A tyrosine on a helix gave the target site its character, lying close to an exposed strand edge and a largely hydrophobic loop. The target was the MD-2-related lipid-recognition domain-containing protein of Acanthoscelides obtectus, or possibly one domain of it, and the binder was a 93-residue miniprotein. All structures were modelled and all binding outcomes predicted from them, with nothing measured.

Target sequence: MGPALLTVLSVKQCKKYEEGDFTLKFRYHMYNKTIQLFDANISIPFDIDESLKGSVKCSRLDKKQSVFALEEKDLCHTLPKYVGDFFYDMEKKAKMPVGICPIKRGNYTVENAFIDLEKFKIKMFLEGSFYAKLEFSKGPRTLGCMEYEFKLSPK

Starting binder: NVSNVNPKNLLKLKRESYRIFTEMFPPGSKFAVLNLAYERDLNDDGIKDEYIVQIVRKDFKGDGILEVIVRVYRLVDGKWVLIDEVKAEELYQ

Backbone model:
């Protein structure tokens, strides 16, 4: 028995690109009626060390009721705490050194990846449709901002 | 229409919510918030009311020590009214 199935319904950038920002491009497609895969192109313009912060704010899509929020300093070391082995799998697919901080600047590509909630350390027991805003920052500067709409369904 | 909440029902709801929080957010996060919505008859009058239980783990004092606070809100006349706020450690005392 695994956790819920996550299906991305839409993705948008919520910040216009500026020189020195991350470029984060995600594309989602159905492999079959049930399985969704994604591709990603990610440009990291400088080494990511312990100074990168991140946040996620999640709410219910239809009622806009807040569900959860997380804020972390030092995403380089803390991302695996939340997404577990999924994080390491993505590093492997992107041909990055696995589990190494700092994350070196560069351009990375991931193809045909599955968001496998069974590998996450955060346990997503909720069902329904959600909105999430993810932000990445260094000091006062937002380097990336993504808005997701997604569905969690049983399976 | 003000209704008193049965303390035993309220405690059960807080404990249920806190258990879900601990299953979702393993130890070590410096800030986490969970809001859970419920329809429950907490005052034993046969009528279900709407509640939100909010669990917040945060360094509230700025001293590097994380605390977990559990808040309960009831929907009253279209507004969420805080009816209880306790430290998570108090749930099992």
């Amino acid at each position: 028995m695994g956790p819920a199935l996550l299906t991305v319904l839409s993705v948008k950038q919520c910040k216009k690109y500026e020189e020195g920002d991350f470029t984060l491009k995600f594309r989602y497609h159905m492999y079959n009626k049930t399985i969704q895969l994604f591709d990603a192109n990610i440009s990291i313009p400088f080494d990511i060390d312990e100074s990168l912060k991140g946040s996620v704010k999640c709410s219910r899509l239809d009622k806009k009721q807040s569900v959860f929020a997380l804020e972390e300093k030092d995403l380089c070391h803390t991302l695996p705490k939340y997404v577990g082995d999924f994080f390491y799998d993505m590093e492997k697919k992107a041909k990055m050194p696995v589990g190494i901080c700092p994350i070196k600047r560069g351009n990375y590509t991931v193809e045909n990846a599955f968001i496998d909630l069974e590998k996450f350390k955060i346990k997503m027991f909720l069902e329904g449709s959600f909105y999430a805003k993810l932000e990445f920052s260094k000091g006062p500067r937002t380097l990336g901002c993504m808005e997701y709409e997604f569905k969690l369904s049983p399976k | 229409n003000v209704s008193n909440v049965n303390p035993k029902n309220l405690l059960k709801l807080k404990r249920e919510s806190y258990r879900i929080f601990t299953e979702m957010f393993p130890p070590g996060s410096k800030f986490a918030v969970l809001n859970l919505a419920y329809e429950r008859d907490l005052n034993d009058d046969g009528i279900k009311d709407e509640y939100i239980v909010q669990i917040v783990r945060k360094d509230f004092k700025g001293d590097g020590i994380l605390e977990v606070i559990v808040r309960v809100y009831r929907l009253v006349d279209g507004k969420w009214v805080l009816i209880d706020e306790v430290k998570a450690e108090e749930l099992y005392q």

In the starting model, the binder's first strand paired with the target's edge through backbone hydrogen bonds from Val33 to Ala69 and Asn35 to Val67. The preceding binder loop reached the target's Tyr82, and the first helix rested on its Phe125. Below, residues numbered 65 and above are the target's, and lower numbers are the binder's unless marked. Each round altered the baseline, the best design so far.

The first round put tyrosine in place of Pro26, which grazed Lys81, and tryptophan in place of Ser29, which lay against Tyr82. The variant was predicted to behave as a poorer binder. It had no reliable pose, perhaps because the loop could not accommodate so much aromatic bulk.

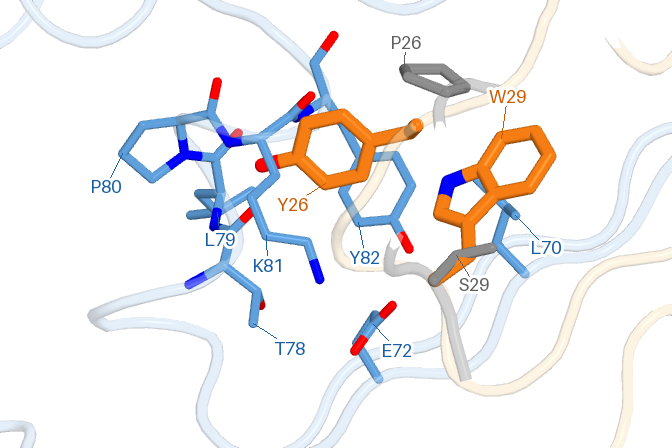
Tyr26 and Trp29 overlaid on the baseline pose near Lys81 and Tyr82, with old side chains gray, new ones orange and target residues blue. Throughout, dashed lines are the polar contacts of just the one model drawn; some don't hold up in repeat predictions, and the text doesn't count them.

Next came tryptophan in place of Met24, a helix residue touching Phe125. Predicted binding fell. The model settled on no clear arrangement, and a rigid indole may have fitted less readily than flexible methionine.

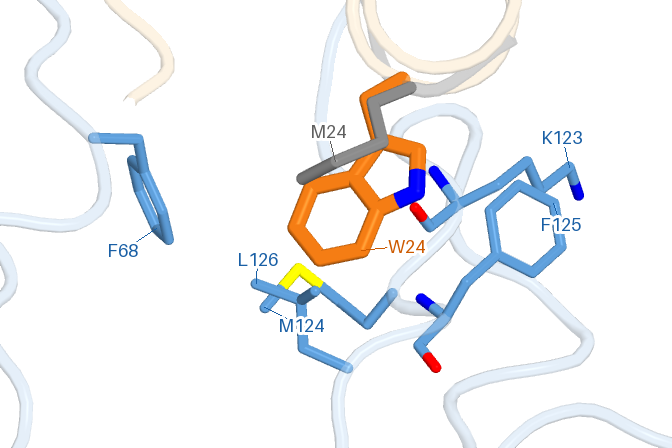
Trp24 overlaid on the baseline pose near Met124, Phe125 and Leu126.

The third round combined isoleucine in place of Phe25, tryptophan in place of Ser29 and valine in place of Asn35. Phe25 had nestled against Phe68, Leu70 and Ile122, Ser29 had met Tyr82, and Asn35 had hydrogen-bonded to Ser66. The computed effect was a reduction in binding. Without a dependable pose, the loss could not be apportioned, although valine lacks asparagine's polar amide.

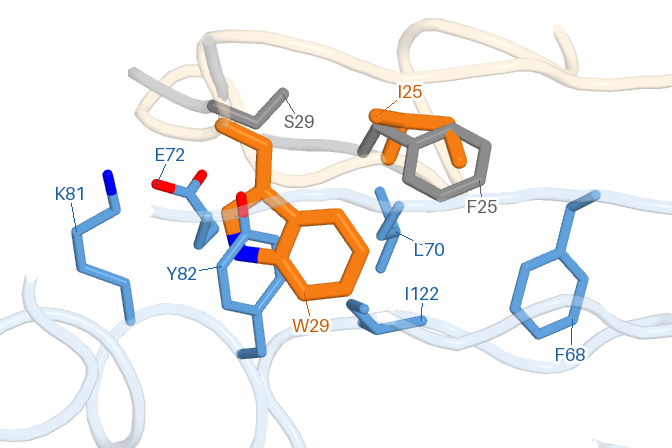
Ile25 and Trp29 overlaid on the baseline pose near Phe68, Leu70 and Tyr82.

The fourth placed lysine at Met24, glutamate at Ser29 and histidine at Phe31, whose partners had been Phe125, Tyr82 and Glu71 respectively. This hurt predicted binding. The pose was again uncertain, possibly because hydrophobic side chains had given way to polar ones.

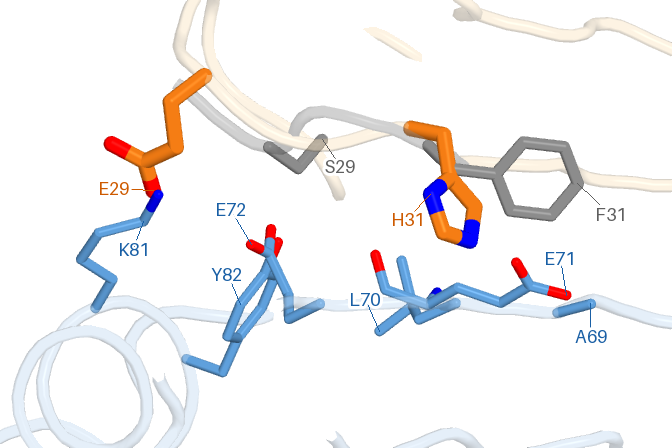
Glu29 and His31 overlaid on the baseline pose near Glu71, Glu72 and Tyr82.

The fifth round set proline in place of Ala37, a strand residue brushing Gln65. The variant was predicted to be a far better binder and became the baseline. Proline also only brushed Gln65, and Glu23 left Phe125, so the local contacts did not explain the gain. The ring may have restrained the backbone just beyond the paired segment.

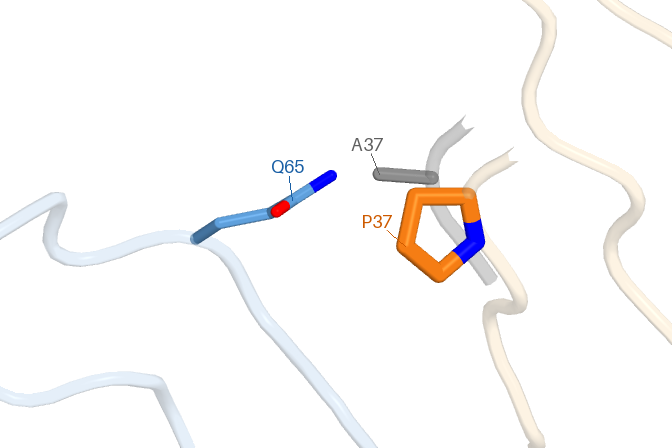
Proline in place of Ala37, beside Gln65.

Aspartate in place of Ser29, alanine in place of Phe31 and valine in place of Ala32 followed. Ser29 now hydrogen-bonded to Glu72, Phe31 covered Ala69 and Glu71, and Ala32 skimmed Ala69 and Leu70. Predicted binding dropped sharply. No trustworthy pose emerged; aspartate might have repelled Glu72, and alanine offered little surface for packing.

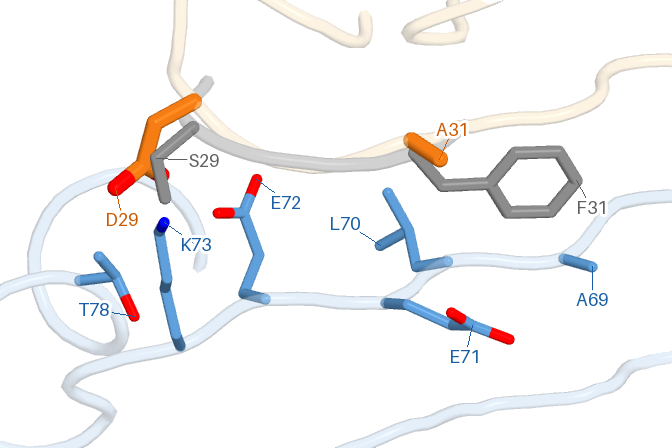
Asp29 and Ala31 overlaid on the baseline pose near Ala69, Glu71 and Glu72.

The seventh round put valine in place of Pro27, marginally touching Lys81, and tyrosine in place of Phe31, which lay over Ala69 and Glu71. The modelled effect was an improvement, and both changes were kept. Val27 lightly met Glu72, Lys81 and Tyr82, while Tyr31 retained the packing and backbone bond with Glu71. Valine may have suited the target helix better, but neither change was isolated.

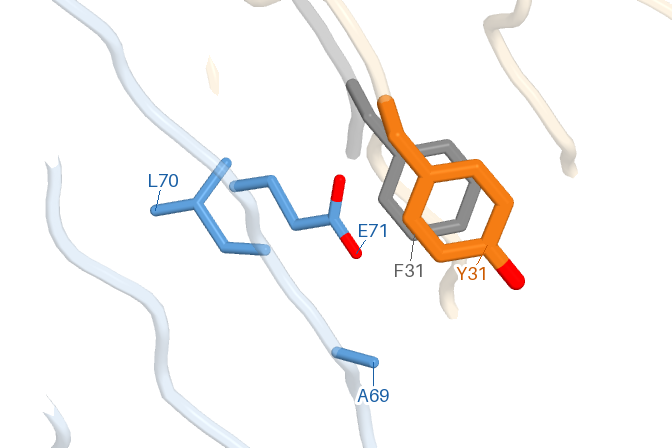
Tyrosine in place of Phe31, beside Ala69, Leu70 and Glu71.

The eighth concerned tyrosine in place of Glu23, a helix residue in faint contact with Ile122 and Met124. It greatly harmed predicted binding. Tyrosine reached Lys123, Phe125 and the target's Met1, while Val33 lost its packing on Ala69. The new contacts may have come at the expense of the strand's fit.

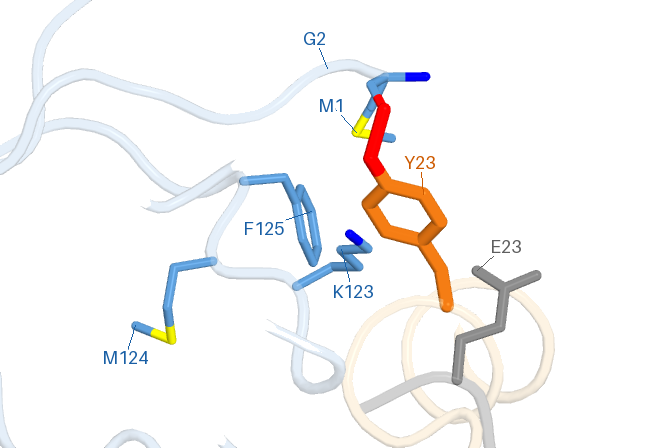
Tyrosine in place of Glu23, near the target's Met1, Lys123 and Phe125.

The ninth placed lysine at Gly28, serine at Lys30 and valine at Ala32. Gly28 had no lasting partner, Lys30 lay against Lys73, and Ala32 skimmed Ala69 and Leu70. The variant was predicted to be an improved binder, and all the changes were carried forward. Lys28 stayed free, Val32 resembled alanine in its contacts, and Ser30 lightly touched Leu70 through Glu72 and Tyr82. Ile20 also gained packing on Met124. Removing a positive charge beside Lys73 plausibly contributed.

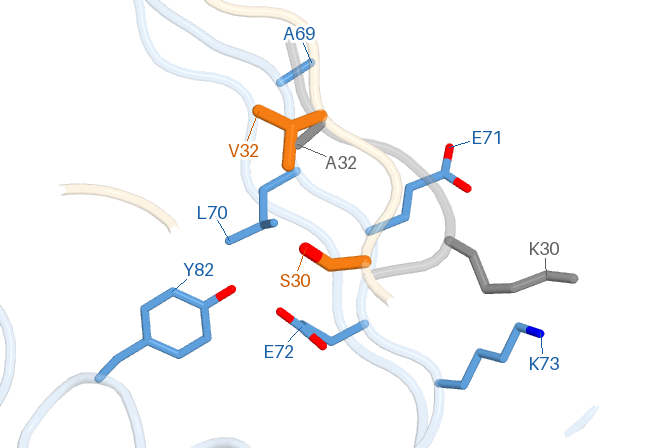
Ser30 and Val32 beside target residues Ala69 through Lys73.

The tenth restored proline in place of Val27, by now seated on Lys81 and Tyr82, and lysine in place of the lightly engaged Ser30. Computed binding fell steeply. Proline made no stable contact, lysine merely grazed Glu72, and the binder shifted, withdrawing its helix from Met124. This suggested that at least one of the reversed changes had mattered.

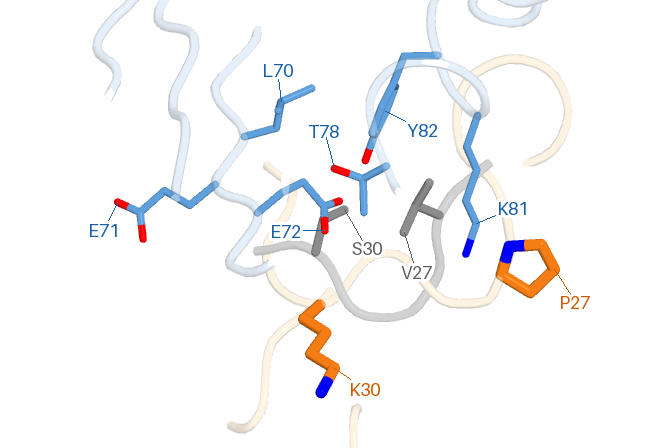
Pro27 and Lys30 near Glu72, Lys81 and Tyr82.

The eleventh put tyrosine at Glu23, leucine at Phe25 and isoleucine at Val27. The old residues had touched Met124, Phe68 with Leu70, and Lys81 with Tyr82, respectively. The predicted effect was a reduction. Ile27 kept valine's partners, but Leu25 exchanged Leu70 for Ile122 and Tyr23 turned to Lys123. The helix's departure from Met124 and Leu126 may have added to the cost.

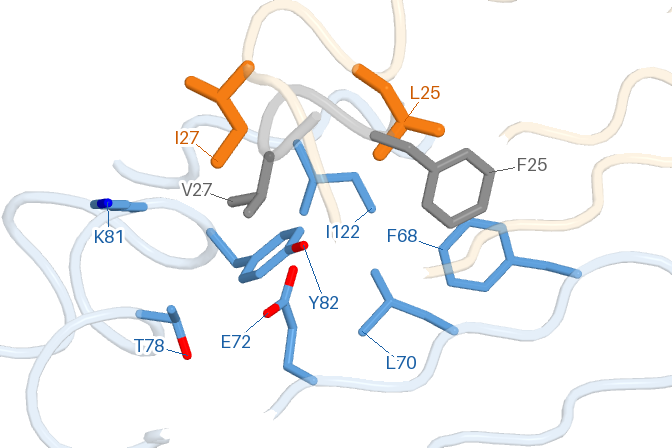
Leu25 and Ile27 near Phe68, Leu70, Tyr82 and Ile122.

Glutamate in place of Met24, which rested on Met124 and Leu126, came next. It severely impaired modelled binding. Glutamate hydrogen-bonded to the backbone of Lys123 and Met124 but gave up Leu126, while Ile20 and Glu23 lost Met124. Those bonds probably could not repay placing a charge among hydrophobic side chains.

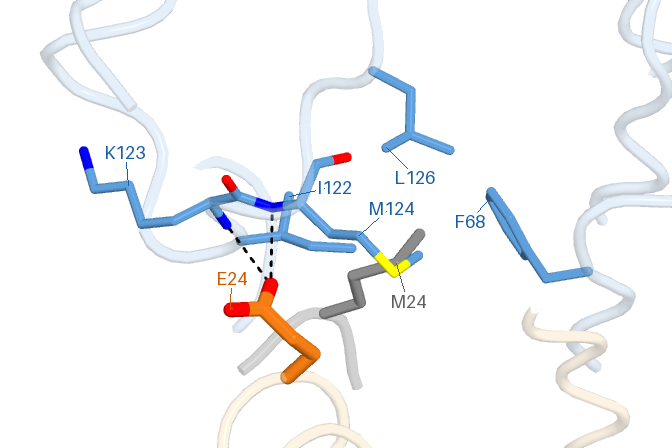
Glutamate in place of Met24, near Lys123, Met124 and Leu126.

The thirteenth round set glutamine in place of Val27, on Lys81 and Tyr82, and serine in place of Ile52, a second-strand residue grazing Gln65. The variant was predicted to be a badly compromised binder. Gln27 retained only Lys81, Ser52 had no steady partner, and the helix moved from Met124 to Phe125. Lost hydrophobic packing on Tyr82 was one plausible cause.

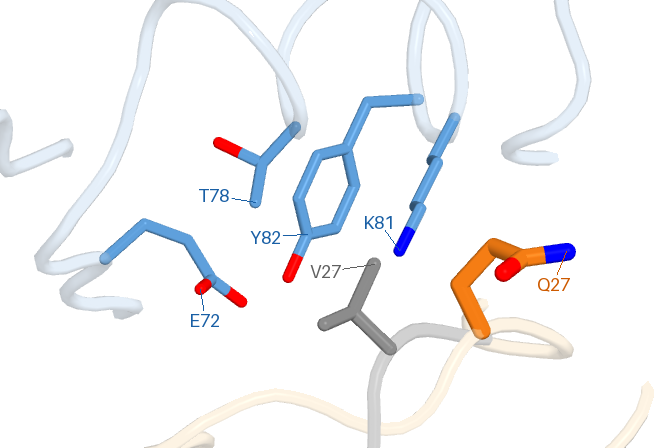
Glutamine in place of Val27, near Lys81 and Tyr82.

Leucine in place of Phe25, against Phe68 and Leu70, was then paired with histidine in place of Pro37, against Gln65. Predicted binding declined. Leucine again traded Leu70 for Ile122, and histidine scarcely met Gln65. Either the smaller hydrophobe or the freer backbone could have been responsible.

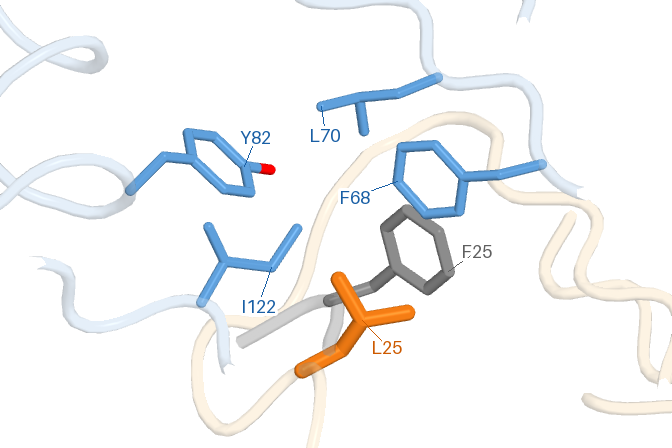
Leucine in place of Phe25, near Phe68, Leu70 and Ile122.

The fifteenth round put arginine in place of Ser30, which lightly touched Leu70 through Glu72 and Tyr82. The computed effect was weaker binding. Arginine packed on Glu72 and formed a backbone bond with it, but also pressed its charge close to Lys73, and the helix lost Met124. As with lysine, a long cation seemed ill suited here.

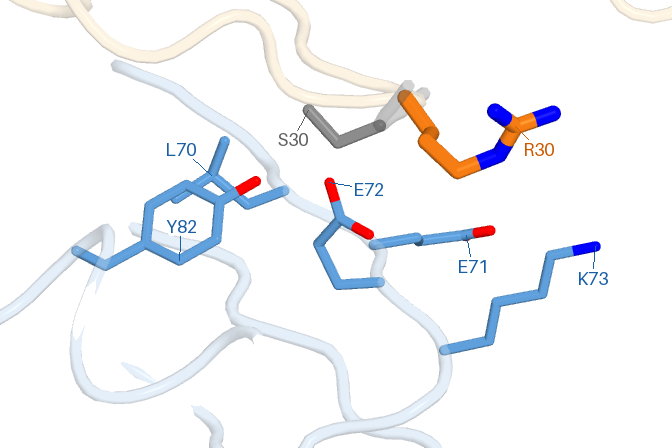
Arginine in place of Ser30, near Glu72 and Lys73.

The sixteenth placed lysine at Glu23, arginine at Val33 and valine at Ile52, residues that had respectively touched Met124, paired with Ala69 and grazed Gln65. This hurt predicted binding. Arg33 kept the pairing and added a hydrogen bond to Ser66, but Lys23 moved to Phe125 and Val52 lost contact. The helix's loss of Met124 and Leu126 may have outweighed the added bond.

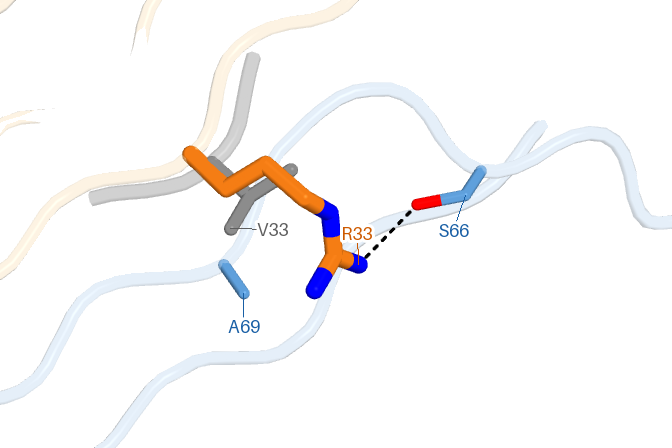
Arginine in place of Val33, beside Ser66 and Ala69.

The seventeenth introduced proline in place of Asn35, which hydrogen-bonded to the backbones of Ser66 and Val67. The variant was predicted to be a much poorer binder. Proline only leaned on Ser66, and both bonds disappeared. Lacking a backbone amide hydrogen, it probably interrupted the strand pairing.

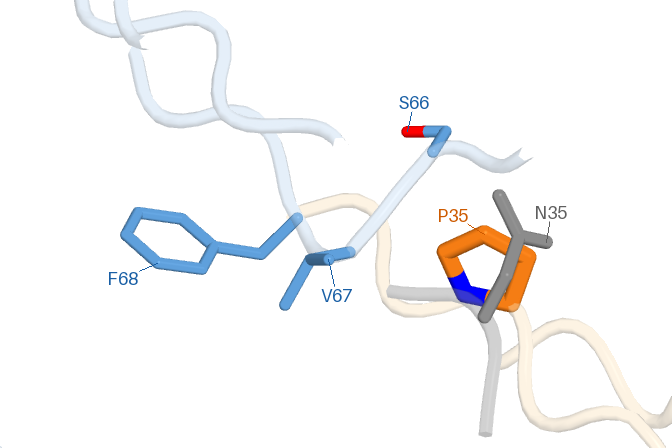
Proline in place of Asn35, beside Ser66 and Val67.

The best design was therefore that of the ninth round, carrying Val27, Lys28, Ser30, Tyr31, Val32 and Pro37. It was predicted to bind far better than the start, with a confidently modelled interface.

Final binder: NVSNVNPKNLLKLKRESYRIFTEMFPVKSSYVVLNLPYERDLNDDGIKDEYIVQIVRKDFKGDGILEVIVRVYRLVDGKWVLIDEVKAEELYQ

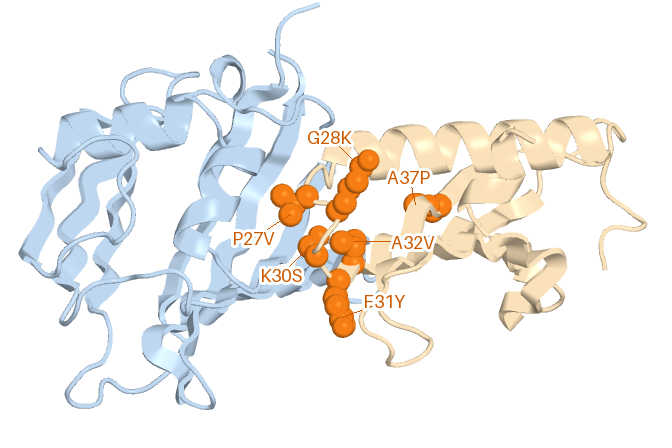
The final complex, with the target pale blue, the binder pale orange and changed side chains as orange spheres.

Overall, the predictions favored a binder strand paired with Glu71, Ala69 and Val67 through positions 31, 33 and 35, with an aromatic at 31, asparagine at 35 and proline at 37, beyond the pairing. In the loop, they favored phenylalanine at 25 against Phe68 and Leu70, Pro26 and a compact hydrophobe at 27 against Tyr82, and serines at 29 and 30, although much of this evidence came from combined changes. On the helix, they favored Ile20, Glu23 and Met24 gathered on Met124, with Met24 and the strand's Leu36 covering Leu126. They disfavored tyrosine at 23, charge or aromatic bulk at 24, large or acidic residues at 29, a long cation at 30, and proline within the paired strand.